User: Which surface does this minibinder cover on its target, a response regulator transcription factor from a Chloroflexota bacterium?

Target: MSFGPPSVLPASPRVVIVDADRRIQQSLADLLGVTGEVQVVGRAGDVRAALELVDRERPDVVLMDPRLPDIDAGLALITGIARAWPSMRVVLTGWNDTAGHMPLDATDTAYVSKSATPEQFSAAIVLACCPV

Starting binder: SEEELEEFYEEELLEKANRLLEYFAKRKKVKKIPVKDEDAEFDKDEDGDPRFRIYFKVKGEPYLLDVLYAKDKDTGEPGFLYSFRELEEEESSQ

Backbone model:
């Protein structure tokens, strides 16, 4: 029962990491874990594993490098997530920050470079989940 | 040129490591995490990737931070990998 103002802040965003490179999956999980502002609930290396993981964990945000193994596969995954789980957010990541590699036409899709600071990663995820 | 590249990598990795330590210090509500030169190493990992490794403590708890320099296999652009974990007592005595 809740009749007062809902001033309770939400728990840390639950994040799934999707990246074809297992070293990068672990690196991003460590980096985000250091911030303590998000909770990494799983990691996946391909579209099939990502869909199974997202369906199981129902994260708030999917942090994704769309090269799974190519950008077309990543776009298909983004489209599938948007259709199956319209409230779930996607944040894209990659080694460069040019828009040419990331089709950012989708609503609420953000990008953060893998060269970004831990604060920038955490902020991108928090902002995507909880826009001000 | 090889030596200049290694100096460049070491400076870049050190910069990234320092920024992560500053963020972690803020999270742990300490002003600064002091790191002595002897607690930091510049070497290469098992795959030959340049690595900056730092052992440090925060409020008595020991930690290990690695920052590795790697290249995107598709674009050749440089990137960074982070490995961060809290150490067990026996590891911290190394």
């Amino acid at each position: 029962m809740s009749f007062g103002p809902p001033s309770v802040l939400p728990a840390s965003p639950r994040v799934v990491i999707v990246d074809a490179d297992r070293r990068i999956q672990q690196s991003l999980a460590d980096l985000l874990g250091v911030t303590g502002e998000v909770q990494v609930v799983g990691r996946a290396g391909d579209v099939r594993a990502a869909l199974e993981l997202v369906d199981r964990e129902r994260p708030d945000v999917v942090l994704m490098d769309p090269r799974l193994p190519d950008i077309d596969a990543g776009l298909a995954l983004i489209t599938g997530i948007a259709r199956a789980w319209p409230s779930m957010r996607v944040v894209l990541t990659g080694w460069n920050d040019t828009a040419g590699h990331m089709p950012l036409d989708a609503t609420d899709t953000a990008y953060v470079s893998k060269s970004a600071t831990p604060e920038q990663f955490s902020a991108a995820i928090v902002l995507a989940c909880c826009p001000v | 040129s090889e030596e200049e590249l290694e100096e460049f990598y070491e400076e870049e990795l050190l910069e990234k490591a320092n920024r992560l330590l500053e963020y972690f210090a803020k999270r742990k509500k300490v002003k600064k995490i002091p790191v002595k030169d002897e607690d930091a190493e510049f070497d290469k990992d098992e795959d030959g990737d340049p690595r900056f490794r730092i052992y440090f403590k925060v409020k008595g708890e020991p930690y290990l931070l690695d920052v590795l320099y790697a290249k995107d296999k598709d674009t050749g652009e440089p990137g960074f990998l982070y490995s961060f974990r809290e150490l067990e007592e026996e590891e911290s005595s190394q």

Model: It covers a largely hydrophobic patch around target Leu31, Val34, Thr35 and Pro118, and a more polar area around target Arg23, Arg67 and Trp95. All structures here, and all verdicts on whether binding rises, falls or holds, are computed rather than measured.

User: What do p.Arg27Lys and p.Asp74Arg do?

Model: Binder Arg27 hydrogen-bonds to the target's Val34 backbone, and Asp74 pairs with target Arg67. Predicted affinity is higher, making this variant the incumbent, the design that further mutations build on. Lys27 forms a salt bridge with target Glu37, and Arg74 with target Asp19 and Asp65. Either new pairing could explain the gain.

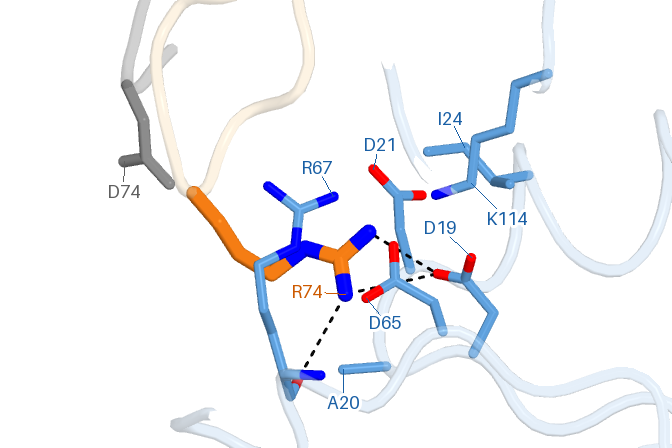
The p.Asp74Arg site, old side chain gray and new orange, with target Asp19, Asp65 and Arg67 in blue. These views use one predicted model apiece and draw its polar contacts as dashes; the discussion ignores those that don't recur across predictions.

User: What about p.Tyr23Trp with p.Tyr82His?

Model: Tyr23, on the binder's first helix, rests against target Val34, Thr35, Pro118 and Glu119; Tyr82, on its fourth strand, meets target Ser27 and Leu31. The pair is expected to hurt badly. Both replacements gain hydrogen bonds, but Trp23 lacks the contacts with target Val34 and Thr35, which may matter more.

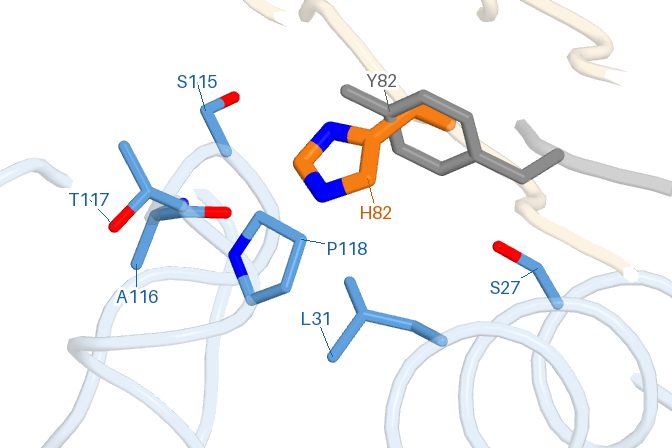
Mutation p.Tyr82His with target Ser27, Leu31, Ala116 and Pro118.

User: And p.Leu20Ile, p.Tyr23His, p.Lys73Tyr and p.Tyr82Leu?

Model: Besides those tyrosines, this changes Leu20, against target Val34 and Pro118, and Lys73, near target Arg23. Predicted affinity is much lower. His23 reaches only target Glu119, and binder Phe24 leaves target Val34, suggesting a more loosely seated helix.

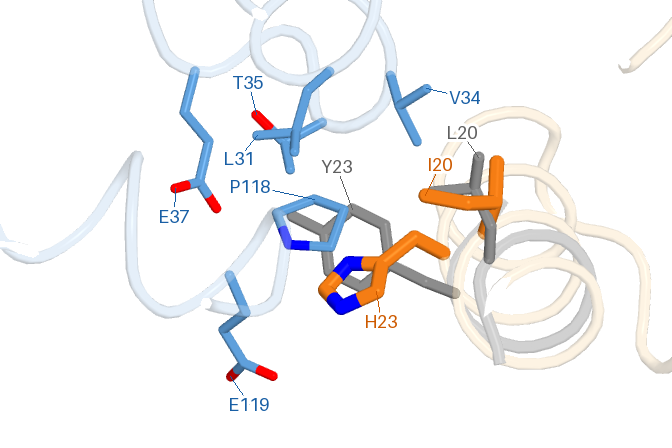
Mutations p.Tyr23His and p.Leu20Ile with target Val34, Pro118 and Glu119.

User: How about p.Asp72Ser with p.Phe84Met?

Model: Asp72 hydrogen-bonds to target Trp95, while Phe84 covers target Val34 and makes a backbone hydrogen bond with target Asp30. This is expected to hurt greatly. No reliable binding geometry emerges, so contacts cannot explain why.

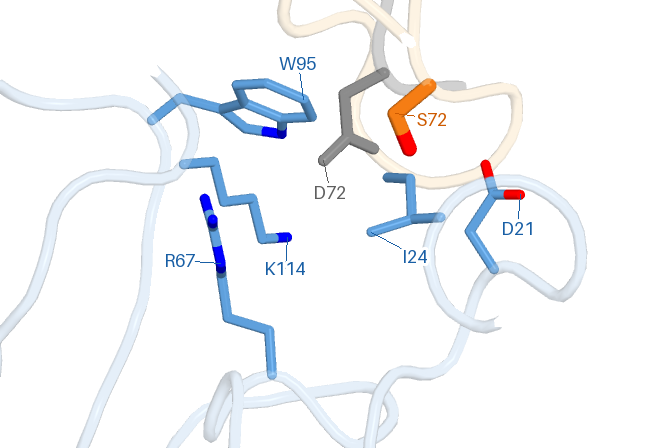
Mutation p.Asp72Ser with target Asp21, Arg67 and Trp95.

User: What does p.Glu38Ile do?

Model: Glu38 lies in a binder loop without lasting target contact. Predicted affinity is lower. Isoleucine finds no partner either, but binder Leu20 and Phe24 lose target Val34, so the effect may be indirect.

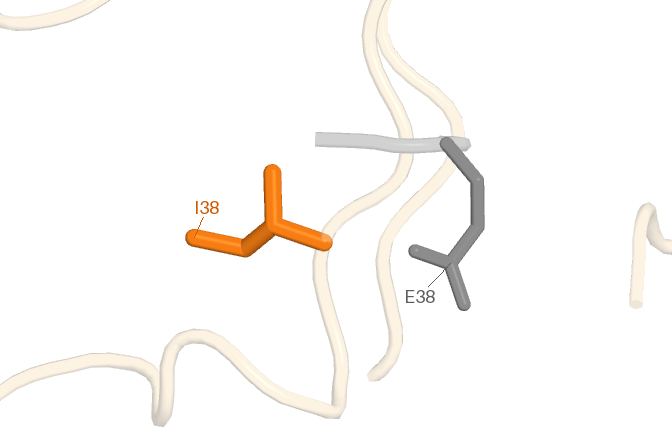
Mutation p.Glu38Ile, with no target residue near enough to draw.

User: Take p.Tyr23Trp, p.Lys73Pro, p.Phe84Met and p.Glu86Lys together.

Model: Tyr23 and Phe84 share target Val34, Lys73 sits near target Arg23, and Glu86 has no steady partner. The set is expected to help, and becomes the incumbent. The binder shifts: Trp23 spans target Val34, Thr35, Pro118 and Glu119, while binder Asp45 and Asp47 pair with target Arg23. Proline may relieve repulsion from that arginine, but no mutation is isolated. Trp23 also appears in a losing variant, so context apparently matters.

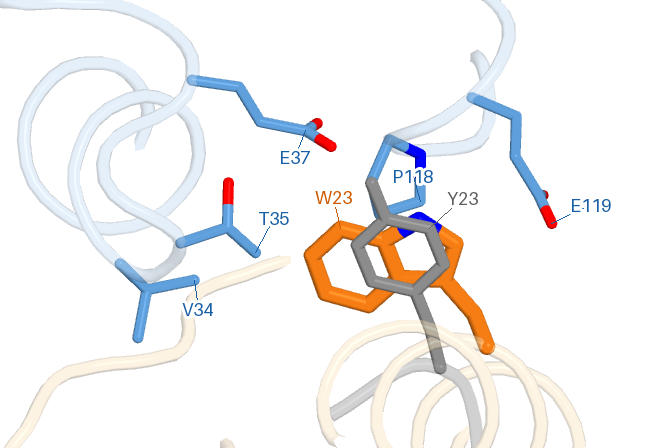
Mutation p.Tyr23Trp with target Val34, Thr35, Pro118 and Glu119.

User: What of p.Lys27Leu, p.Asp45Glu, p.Asp47Tyr and p.Leu68His?

Model: Lys27 pairs with target Glu37; the other three contact target Arg23. Predicted affinity drops sharply. Leu27 only grazes the target and the rest disengage, so lost salt bridges are a likely cause.

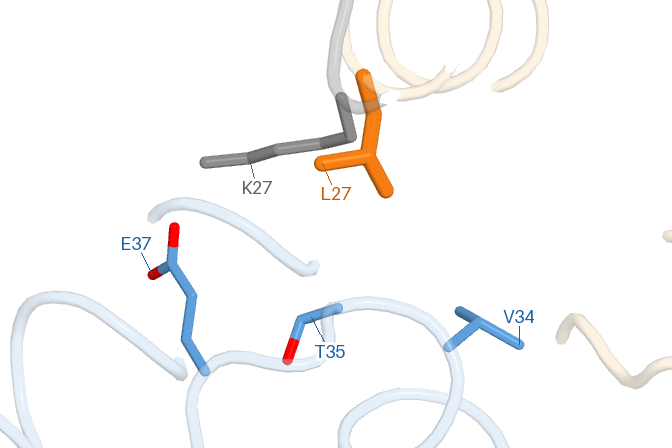
Mutation p.Lys27Leu with target Val34, Thr35 and Glu37.

User: And p.Phe24Leu, p.Asp72Lys, p.Arg74Asn and p.Leu81Phe?

Model: Phe24 touches target Val34 and Thr35, Asp72 and Arg74 now both meet target Arg67, and Leu81 lies on target Ile24 and Ser27. Expected binding is far weaker, with no dependable placement of the binder. Lysine facing arginine could repel, though that is conjecture.

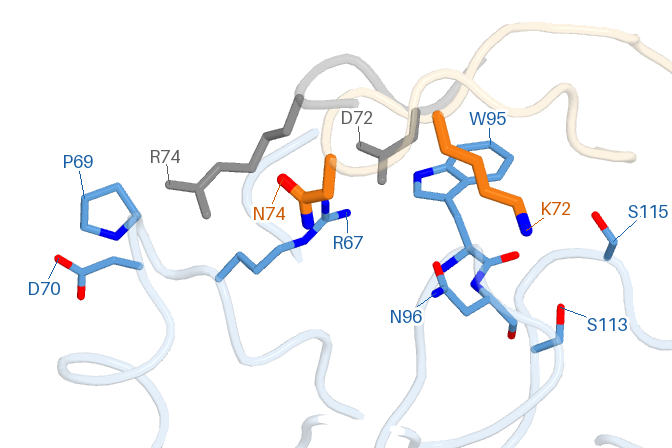
Mutations p.Arg74Asn and p.Asp72Lys, overlaid on the earlier pose, with target Arg67, Pro69 and Trp95.

User: How do p.Arg74Lys, p.Phe80His, p.Leu81Asn and p.Met84Tyr fare?

Model: In order, the original residues contact target Arg67 and Pro69, Ser115, Ile24 and Ser27, and Val34. These mutations are expected to hurt severely, and the complex cannot be modelled with confidence. Both variants altering binder Leu81 do poorly, hinting that its fit matters, but neither isolates it.

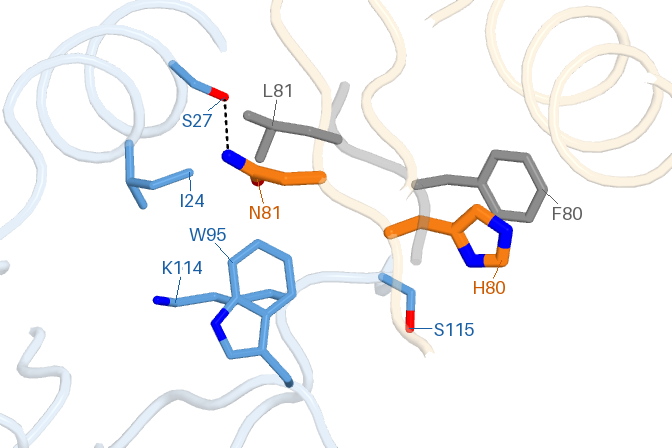
Mutations p.Leu81Asn and p.Phe80His with target Ile24, Ser27 and Ser115.

User: Consider p.Phe8Tyr, p.Leu13Ala, p.Arg74Glu and p.Tyr82His.

Model: Phe8 and Leu13 make no stable target contact, Arg74 adjoins target Arg67, and Tyr82 touches target Leu31, Ser115 and Ala116. Predicted affinity is about unchanged, so the incumbent stays. Glu74 forms a salt bridge with target Arg67 while His82 only brushes the surface; gain and loss may cancel.

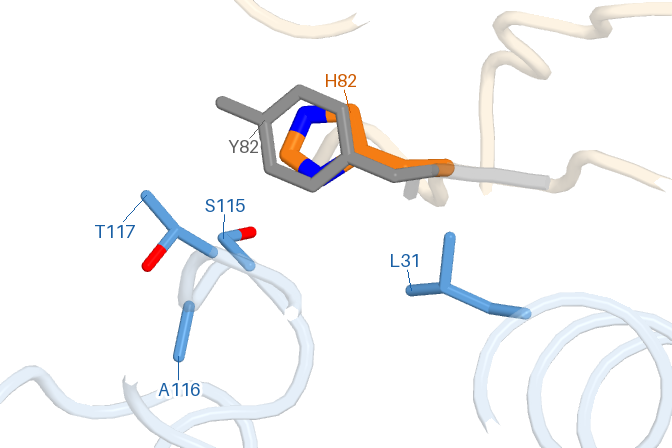
Mutation p.Tyr82His with target Leu31, Ser115 and Ala116.

User: What about p.Trp23Phe with p.Asp47Glu?

Model: Trp23 covers the hydrophobic patch, and Asp47 pairs with target Arg23. Predicted affinity is far lower. Phe23 misses target Thr35, binder Phe24 and Lys27 lose it too, and Glu47 scarcely reaches target Arg23. Though chemically conservative, these changes seem to disturb the fit at both sites.

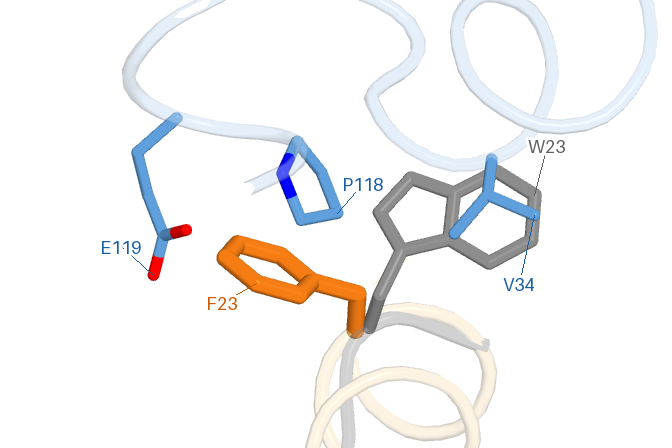
Mutation p.Trp23Phe with target Val34, Pro118 and Glu119.

User: And p.Asp37Lys, p.Asp66Gln, p.Arg74Glu and p.Met84Leu?

Model: Asp37 and Asp66 lack steady target partners; Arg74 meets target Arg67 and Pro69, and Met84 target Val34. The combination is expected to hurt. Leu84 keeps its contact, but Glu74 hardly reaches target Arg67 and binder Phe24 loses target Thr35. That may outweigh a new salt bridge from binder Arg85 to target Asp30.

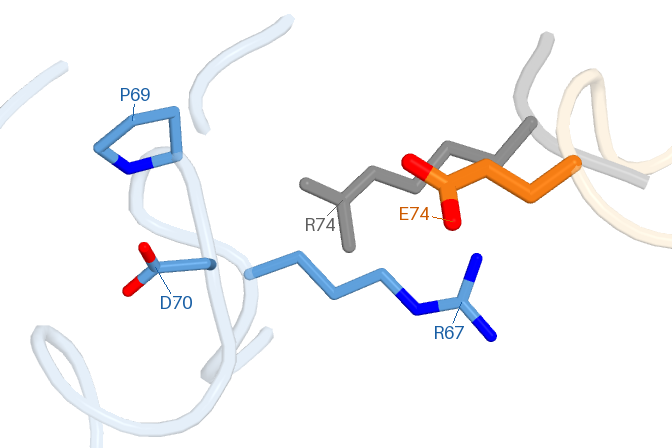
Mutation p.Arg74Glu with target Arg67, Pro69 and Asp70.

User: What does p.Lys26Arg do?

Model: Lys26, on the first helix, has no persistent target contact. Predicted affinity holds level, and the mutation is not kept. Arg26 forms a salt bridge with target Glu119, perhaps repaying only the cost of shedding water.

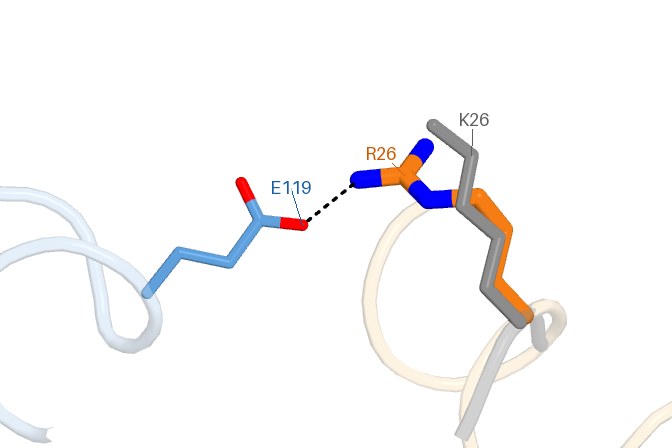
Mutation p.Lys26Arg with target Glu119.

User: And p.Leu20Ala?

Model: Leu20 leans on target Pro118. Predicted affinity is higher, and this variant takes over as incumbent. Alanine keeps that contact, while binder Pro73 settles against target Trp95 and binder Tyr82 gains target Thr117. A smaller, helix-favoring side chain plausibly lets the binder seat better.

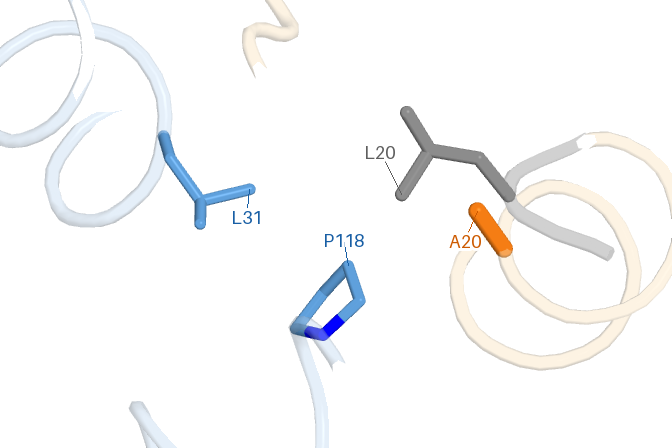
Mutation p.Leu20Ala with target Leu31 and Pro118.

User: How about p.Lys16Arg with p.Tyr82His?

Model: Lys16 has no regular partner, and Tyr82 lies along target Ala116, Thr117 and Pro118. The expected effect is neutral, leaving the incumbent in place. Arg16 and His82 hydrogen-bond to the target backbone at Ser115 and Ala116 respectively, possibly offset by lost packing against target Thr117 and Trp95.

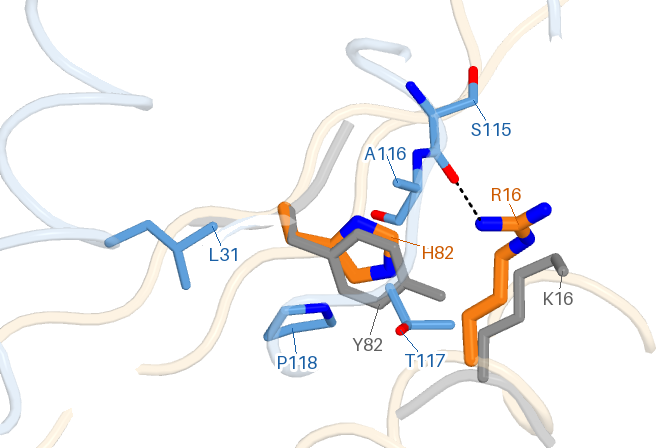
Mutations p.Tyr82His and p.Lys16Arg with target Ser115, Ala116 and Pro118.

User: What of p.Asp72Leu with p.Arg85Tyr?

Model: Asp72 pairs with target Arg67 and touches target Trp95; Arg85 rests on target Asp30. Predicted affinity falls. Both replacements keep their packing, but the salt bridge disappears and binder Pro73 and Arg74 lose contacts, suggesting that the aspartate anchors their loop.

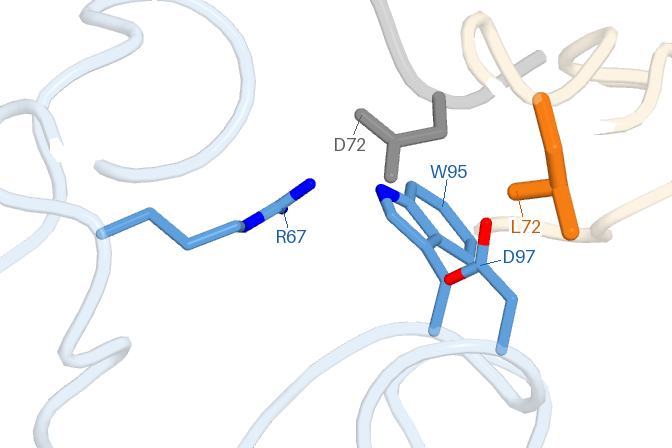
Mutation p.Asp72Leu with target Arg67 and Trp95.

User: And p.Lys16Arg alone?

Model: Lys16 still makes no steady target contact. Predicted affinity is essentially the same, so the incumbent remains. Arg16 again bonds to the target's Ser115 backbone, apparently for little gain, which suggests that p.Tyr82His is also roughly neutral in this background.

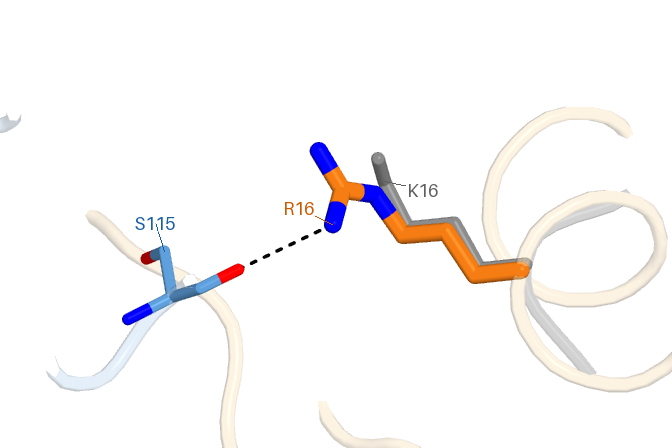
Mutation p.Lys16Arg with target Ser115.

User: Which design is best overall?

Model: It is this one: SEEELEEFYEEELLEKANRALEWFAKKKKVKKIPVKDEDAEFDKDEDGDPRFRIYFKVKGEPYLLDVLYAKDPRTGEPGFLYSMRKLEEEESSQ

It carries p.Leu20Ala, p.Tyr23Trp, p.Arg27Lys, p.Lys73Pro, p.Asp74Arg, p.Phe84Met and p.Glu86Lys. Its predicted affinity is far higher than the starting binder's, and its interface is modelled with confidence.

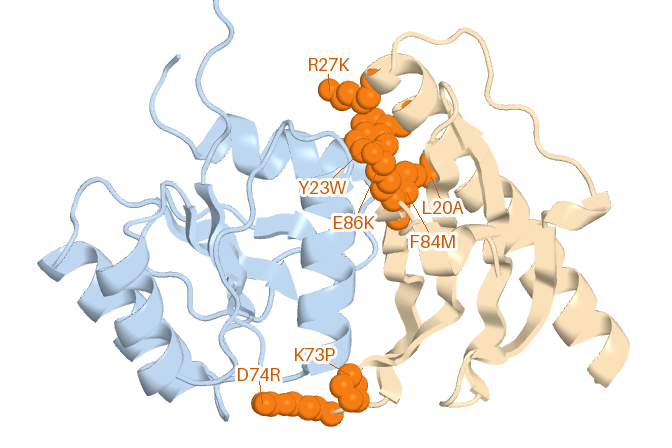
The whole final complex, target pale blue and binder pale orange, with side chains changed from the start as orange spheres.

User: What does this target want from a binder?

Model: The predictions favor a helix with large aromatics, Trp23 and Phe24, over target Val34 and Thr35, Lys27 beside target Glu37, and small Ala20 against target Pro118. Only the alanine's benefit is isolated. They also favor aspartates at binder positions 45, 47 and 49 around target Arg23, and at 72 against target Arg67 and Trp95. On the fourth strand, hydrophobic Leu81 and Met84 cover target Ile24 and Val34.

They disfavor variants that shrink binder position 23, replace Leu81 or remove those aspartates, although these changes all come with others. Extra polar contacts from binder positions 16 and 26 are expected to add little.